# Substitutions in a minibinder against a Nocardioides CBS domain-containing protein

The target was a CBS domain-containing protein from Nocardioides.

Target sequence: MPPIQIDESTTHGDAVEFGGGRLARAPGEATVADAMVQRPKLLPSTATVLDVRDFFRDDHVHAALVVDGDRLLAVIEPDDLESDDLEAGEDGPARAMGTLLGRTVAPYADLWTIWRWMTSNGRRRMAVIEDGRCVGLLCLKRSGRGFCSDAGVRARALAR

Starting minibinder: MSKLERQLRNFIEVMSFFVKEMIEIAKDDSLSPDEKEFAIRQYLIVMVDLAKEFIELMKEIMKR

This is the structural model for those sequences.
Amino acid sequence: MPPIQIDESTTHGDAVEFGGGRLARAPGEATVADAMVQRPKLLPSTATVLDVRDFFRDDHVHAALVVDGDRLLAVIEPDDLESDDLEAGEDGPARAMGTLLGRTVAPYADLWTIWRWMTSNGRRRMAVIEDGRCVGLLCLKRSGRGFCSDAGVRARALAR
Amino acid sequence: MSKLERQLRNFIEVMSFFVKEMIEIAKDDSLSPDEKEFAIRQYLIVMVDLAKEFIELMKEIMKR
Repeated sequence: MPPIQIDESTTHGDAVEFGGGRLARAPGEATVADAMVQRPKLLPSTATVLDVRDFFRDDHVHAALVVDGDRLLAVIEPDDLESDDLEAGEDGPARAMGTLLGRTVAPYADLWTIWRWMTSNGRRRMAVIEDGRCVGLLCLKRSGRGFCSDAGVRARALAR
Repeated sequence: MSKLERQLRNFIEVMSFFVKEMIEIAKDDSLSPDEKEFAIRQYLIVMVDLAKEFIELMKEIMKR
């Protein structure tokens, strides 16, 4: 007699919510593209270190994406502002900060496996790129159990 | 510490998190063998991309 519908997430360890209520409970169920914010706020290639500091004054912001058009130049995280190798002054170019290394993911990547890695690596944000172009931002909620959706971002913008 | 040494340490650290997670996938009795193979393959694909990114970074550092 099978037990009444125990949530697969409790028997498989973990599941992640995305897209306003969908769940990925195992590898192969969803992609990064299914969960990403498609229109993240971006910084232009002319952005300065000071612009990045201002950007991070919002507690909900954990990555700054610097672009030239749609081409991703850098992913900056708050700890980069405290790095020993930060040499630029406040008016220096933000695009020289941060790194792409380990901070990007393809839109067709498997959502569940990226989620597991993000939680293990302590990452809240991954820039989503395809052929060097920024196509979105994967945003893990503070709980680690869900991804932020475009619908939630759009609803907040309309309520202003 | 040289710029190359610093970036190599960063690369190794990021790669180690992927390796750690692949080991945890292999140990996860809630996953079928096919799910384990798929997940590990996804991590390997990402790690190949990471290695390509690091190669480009090394070229920038060693430019003459």

All structures and binding effects here were computed rather than measured, and may be mistaken.

## 1. E35S/Y43D

Predicted affinity rose with E35S/Y43D, which became the reference. In the binder's second helix, Glu35 had rested on target Pro27, while Tyr43 had hydrogen-bonded to the target's Thr113 backbone and packed against Trp117. The smaller replacements kept little contact, but the binder shifted: its Asn10 bonded to the backbone of target Leu101, and its Val14 reached Trp117. Removing bulk may have allowed a better fit.

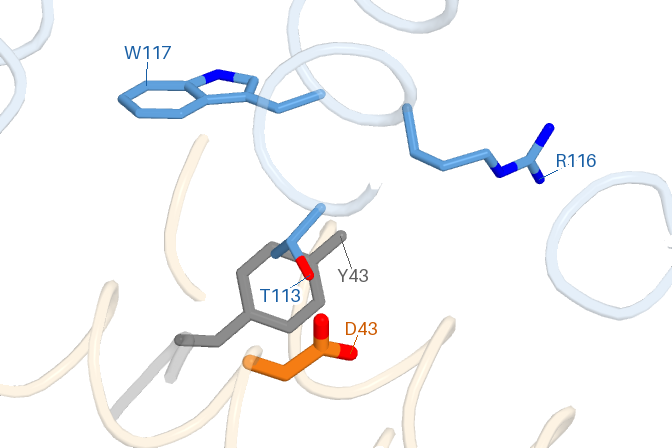
Y43D beside target Thr113, Arg116 and Trp117, with the old side chain gray, the new one orange and target residues blue. Throughout, dashed lines are the polar contacts of just the one model drawn; the text counts only contacts that most of the models share.

## 2. F11I/F18Y/E53N

F11I/F18Y/E53N lowered predicted affinity sharply and was discarded. On the first helix, binder Phe11 had grazed target Leu101 and Phe18 had packed against Trp117; on the second, Glu53 had hydrogen-bonded to target Thr104. The mutant could not be placed reliably, leaving the cause unresolved.

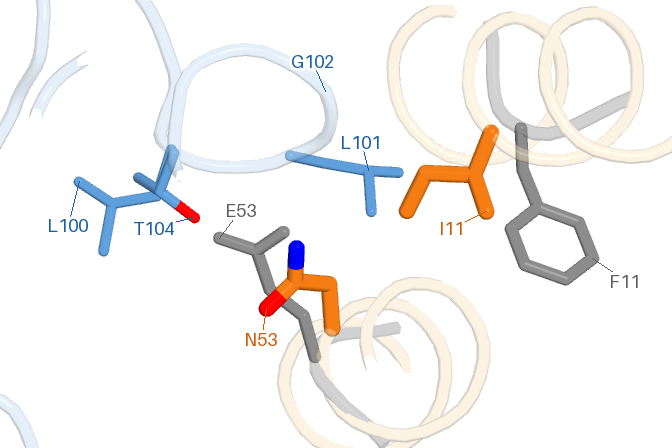
E53N and F11I overlaid on the reference pose near target Leu100, Leu101, Gly102 and Thr104.

## 3. E21K/E24Y/D49E

With E21K/E24Y/D49E, predicted affinity fell steeply, and the reference stood. Binder Glu21 had formed a salt bridge with target Arg116, Asp49 had hydrogen-bonded to target Tyr108, and Glu24 had lacked a steady partner. No dependable pose emerged. Lysine facing arginine could have turned attraction into repulsion.

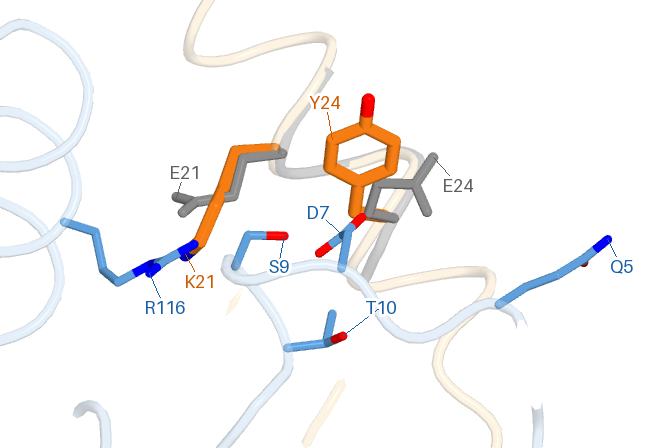
E21K and E24Y overlaid on the reference pose near target Arg116, Gln5 and Asp7.

## 4. F18I/L50Q/E53V

Predicted affinity fell for F18I/L50Q/E53V, so it was dropped. Binder Ile18 still touched target Trp117. Binder Gln50 exchanged leucine's packing on target Leu101 for hydrogen bonds to Gly102 and Thr104, while Val53 packed against target Leu100 and Leu101 but lacked glutamate's bond to Thr104. The pose moved, and the separate effects could not be untangled.

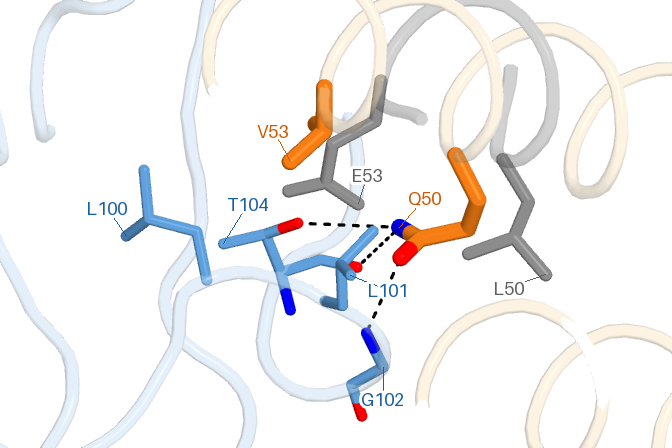
E53V and L50Q beside target Leu100, Leu101, Gly102 and Thr104.

## 5. R6A/L31M/D49S

R6A/L31M/D49S brought a large fall in predicted affinity and was rejected. The binder lost Arg6's salt bridge to target Asp85 and Asp49's hydrogen bond to target Tyr108; its loop position 31 made no steady contact before or after. Shortening the two polar side chains plausibly left their partners out of reach.

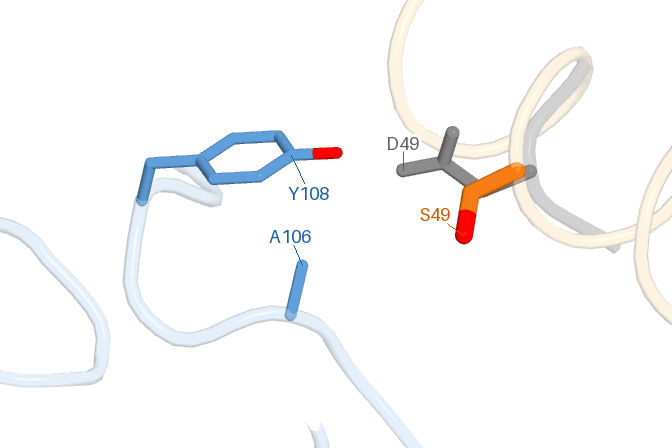
D49S near target Ala106 and Tyr108.

## 6. Q7R/F18I/V46L

The reference also survived Q7R/F18I/V46L, whose predicted affinity fell a long way. Binder Gln7 had hydrogen-bonded to target Thr99 and packed on Leu101, whereas arginine only brushed them. In the shifted pose, binder Ile18 remained on target Trp117, but Leu46 scarcely reached Ile114, where valine had packed against both.

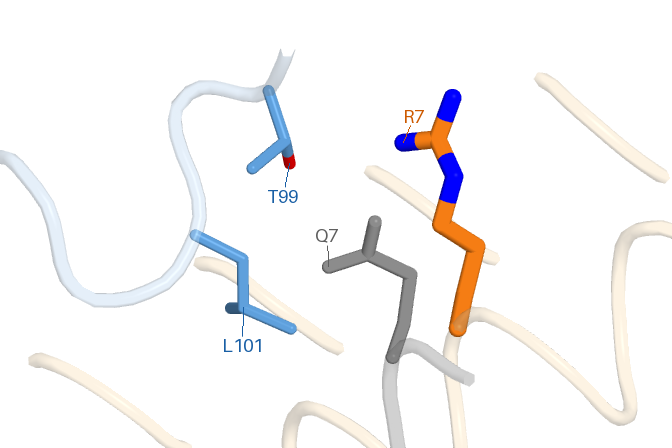
Q7R beside target Thr99 and Leu101.

## 7. F17E/E24Q/F54Y

Predicted affinity held roughly level with F17E/E24Q/F54Y, which was not adopted. Binder Phe17 had lain against target Arg116, Trp117 and Ser120; glutamate instead hydrogen-bonded to Trp117 and paired with Arg123. Binder Gln24 grazed Arg116, and Tyr54 preserved packing on target Leu101. Position 17 apparently did not require an aromatic ring.

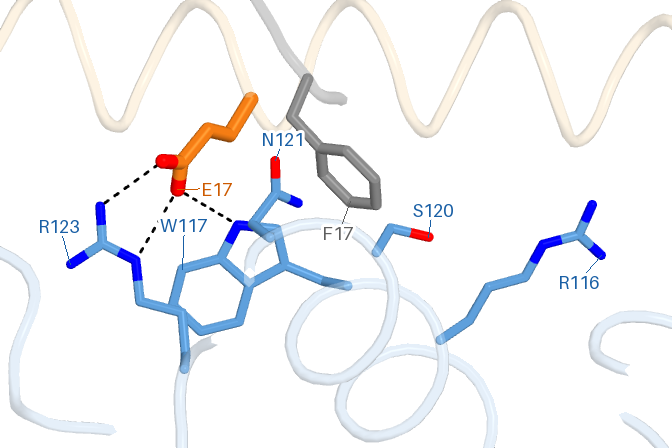
F17E among target Arg116, Trp117, Ser120, Asn121 and Arg123.

## 8. V46K/L50R

V46K/L50R sent predicted affinity far down and was set aside. Binder Val46 had packed against target Ile114 and Trp117, and Leu50 against Leu101. The mutant had no trustworthy pose, perhaps because burying long, charged side chains against hydrophobic residues costs them their contact with water.

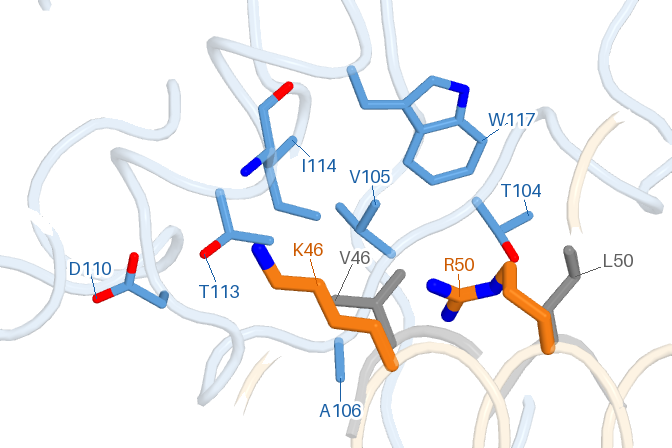
V46K and L50R overlaid on the reference pose near target Thr104, Ile114 and Trp117.

## 9. F11L/E53V

A steep fall in predicted affinity followed F11L/E53V, leaving the reference unchanged. No reliable pose was found. As in mutant 2, the binder had given up both Phe11, at the edge of target Leu101, and Glu53, whose bond to target Thr104 valine could not replace. Either loss might have been responsible.

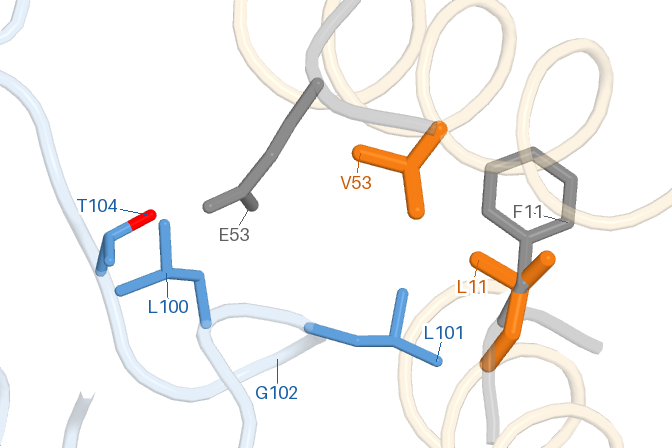
E53V and F11L near target Leu100, Leu101, Gly102 and Thr104.

## 10. F17S/L50Q

F17S/L50Q raised predicted affinity and took over as the reference. Binder Ser17 replaced phenylalanine's broad packing with a compact, hydrogen-bonded contact to target Trp117, and binder Glu21 settled against Arg116 and Trp117 as the pose shifted. Binder Gln50 left target Leu101 to bond with the backbone of Gly102 and Thr104.

An amide suits a loop's exposed backbone groups. Since L50Q also appeared in mutant 4, that earlier fall may have come from its companions.

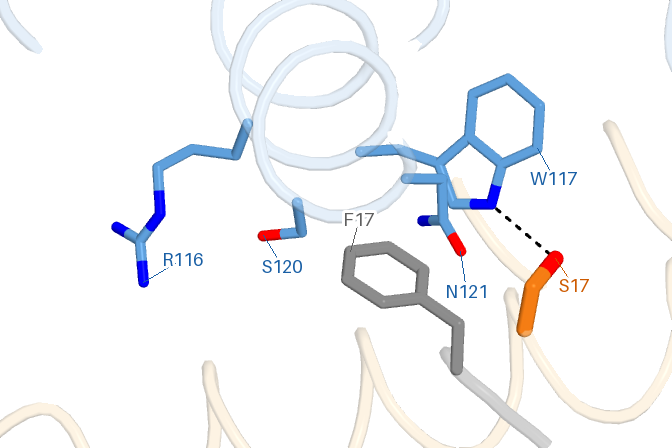
F17S beside target Arg116, Trp117, Ser120 and Asn121.

## 11. S17G/A39D

Predicted affinity dropped heavily with S17G/A39D, and neither substitution was kept. The complex could not be modelled with confidence. Glycine removed the binder hydroxyl available to target Trp117 and may have loosened the first helix, while aspartate put a charge where binder Ala39 had packed on target Pro27.

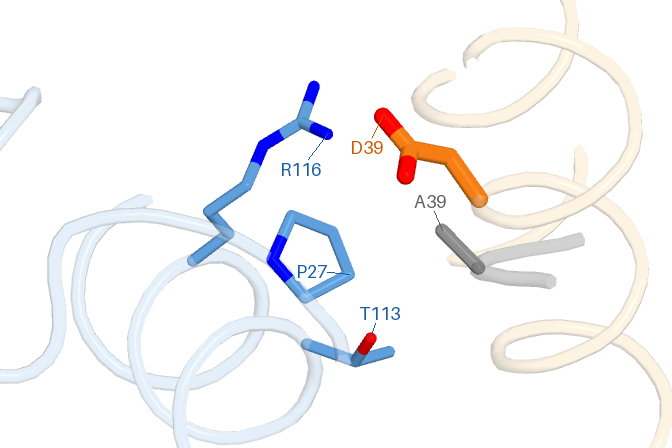
A39D near target Pro27, Thr113 and Arg116.

## 12. F18I/R41G

F18I/R41G was discarded after a large fall in predicted affinity. Binder Ile18 still met target Trp117, and position 41 had no steady target contact in either form. Binder Gln50 lost its bond to the backbone of target Thr104. Poorer packing without the ring, or a helix destabilized by glycine, could explain the result.

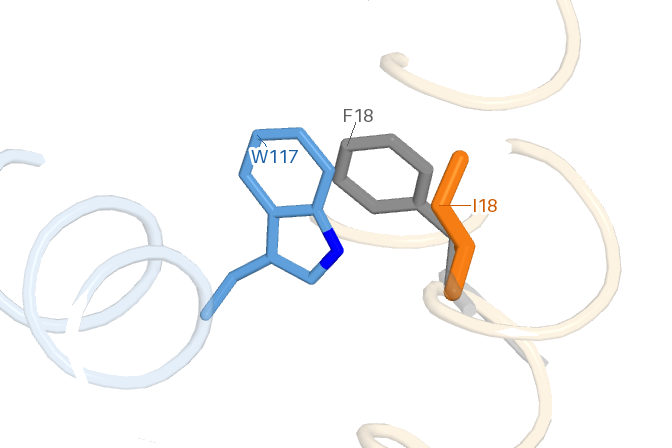
F18I against target Trp117.

## 13. I25Y/R64F

I25Y/R64F left predicted affinity about the same, and the reference stayed. Binder Tyr25 packed on target Trp112 and Thr113, where isoleucine had only skimmed Thr113; terminal position 64 remained without a partner. The gain may have been offset by losses elsewhere, including binder Asp28's salt bridge to target Arg116.

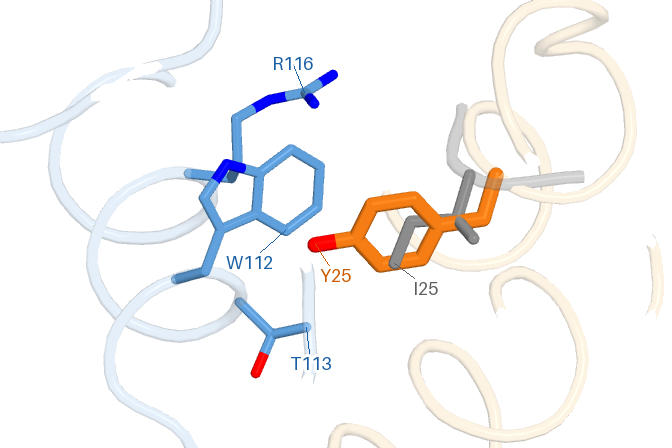
I25Y beside target Trp112, Thr113 and Arg116.

## 14. E21R/L31I

For E21R/L31I, predicted affinity fell sharply, so the reference was retained. Binder Glu21 had lain against target Arg116 and Trp117, and Leu31 against Pro27 and Trp112. No convincing pose remained. Together with mutant 3, this suggested that positive charge was unwelcome beside Arg116, although neither mutant changed position 21 alone.

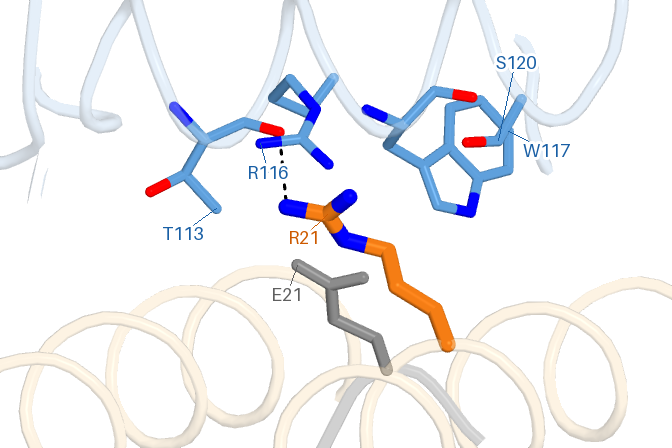
E21R near target Thr113, Arg116, Trp117 and Ser120.

## 15. D28E/R64Y

Little happened to predicted affinity with D28E/R64Y, which was not carried forward. In the binder's loop, Glu28 preserved aspartate's salt bridge to target Arg116, while Tyr64 found no steady contact. The bridge seemed to tolerate either length of acidic side chain.

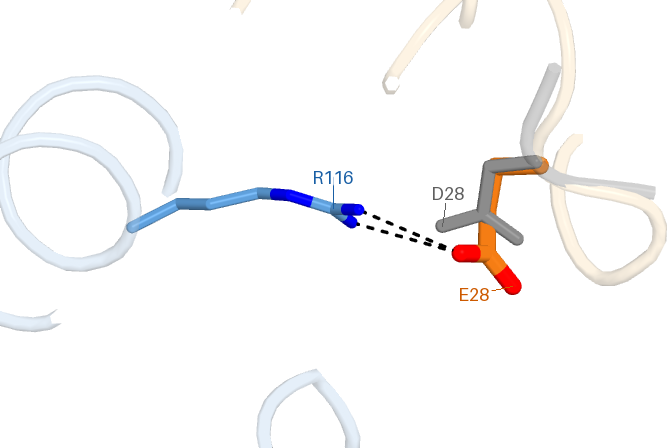
D28E beside target Arg116.

## 16. F18T/D28P

Predicted affinity plunged with F18T/D28P, and the mutant was dropped. It had no reliable pose. Threonine offered target Trp117 much less hydrophobic surface than binder Phe18 had, while proline removed the charge that paired with target Arg116 and probably constrained the binder's loop.

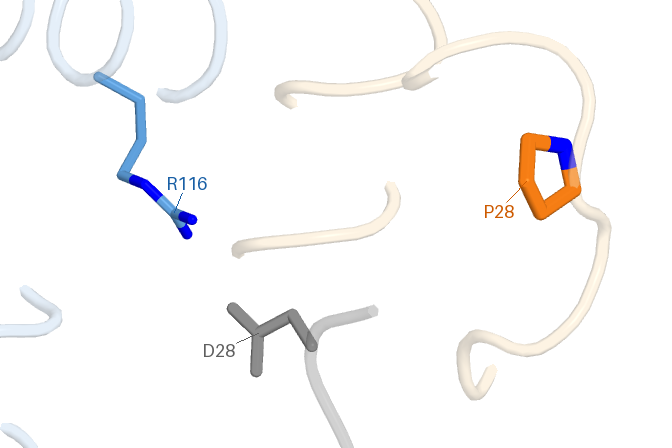
D28P overlaid on the reference pose near target Arg116.

## 17. F11W/S35Y/D43K

F11W/S35Y/D43K caused a large fall in predicted affinity and was rejected. Like their predecessors, binder Trp11 and Tyr35 touched target Leu101 and Pro27, respectively, and Lys43 grazed Thr113. However, the pose shifted, and binder Glu21 and Asp28 lost contacts with target Arg116. Added bulk or the reversed charge may have displaced them.

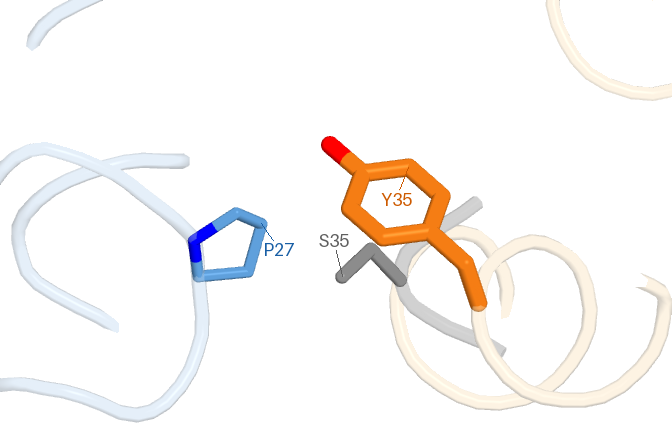
S35Y against target Pro27.

## 18. F18M/S35I

With F18M/S35I, predicted affinity fell far below that of the reference, which stayed. Binder Met18 and Ile35 kept their positions' contacts with target Trp117 and Pro27, though binder Phe38 lost Asp110. These contacts did little to explain so large a fall, but every mutant replacing Phe18 had fared worse.

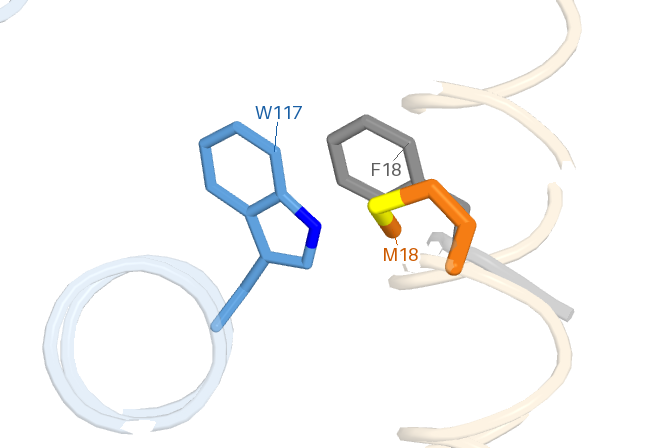
F18M against target Trp117.

## 19. Q7E/N10Q/V46L

Predicted affinity rose with Q7E/N10Q/V46L, making it the reference. All three binder positions had been only lightly engaged. Now Glu7 hydrogen-bonded to target Thr99, Gln10 packed on Thr99 and Leu101 and bonded to the latter's backbone, and Leu46 packed on Ile114. Binder Arg6 lost its salt bridge to target Asp85.

Longer side chains at 10 and 46 may have closed gaps. V46L had also featured in mutant 6, so any benefit probably depended on context.

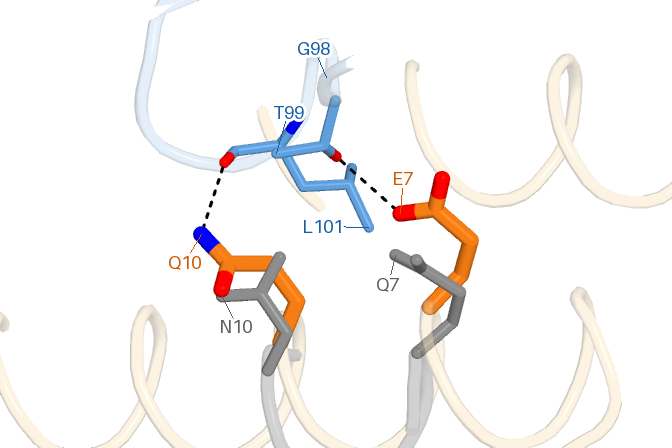
N10Q and Q7E beside target Gly98, Thr99 and Leu101.

## What the target wants from a binder

Mutant 19 was the best design, with a confidently modelled interface and predicted affinity far above the start. It carried Q7E/N10Q/F17S/E35S/Y43D/V46L/L50Q.

Final sequence: MSKLERELRQFIEVMSSFVKEMIEIAKDDSLSPDSKEFAIRQDLILMVDQAKEFIELMKEIMKR

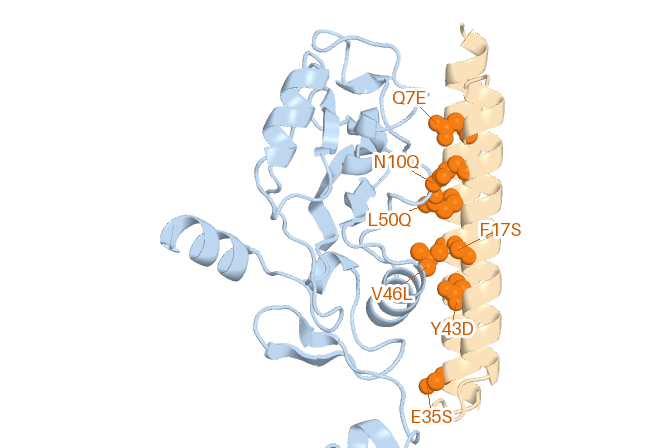
The final complex, with the target pale blue, the binder pale orange and side chains differing from the start shown as orange spheres.

Along the target loop from Thr99 to Thr104, the predictions favored hydrogen-bonding side chains at binder positions 7, 10 and 50, with Phe54 and Leu57 packing on target Leu101. On the target helix, they favored Phe18 and a polar residue at 17 against Trp117, acids at 21 and 28 facing Arg116, and a moderate hydrophobic side chain at 46 against Ile114. Near target Pro27, they favored small binder residues at 35 and 39 alongside Phe38.

The predictions argued against positive charge at binder positions 21, 46 and 50, glycine within the helices, and replacing Phe11, Phe18, Asp49 or Glu53. Because substitutions always came in groups, these preferences remained inferences about individual positions.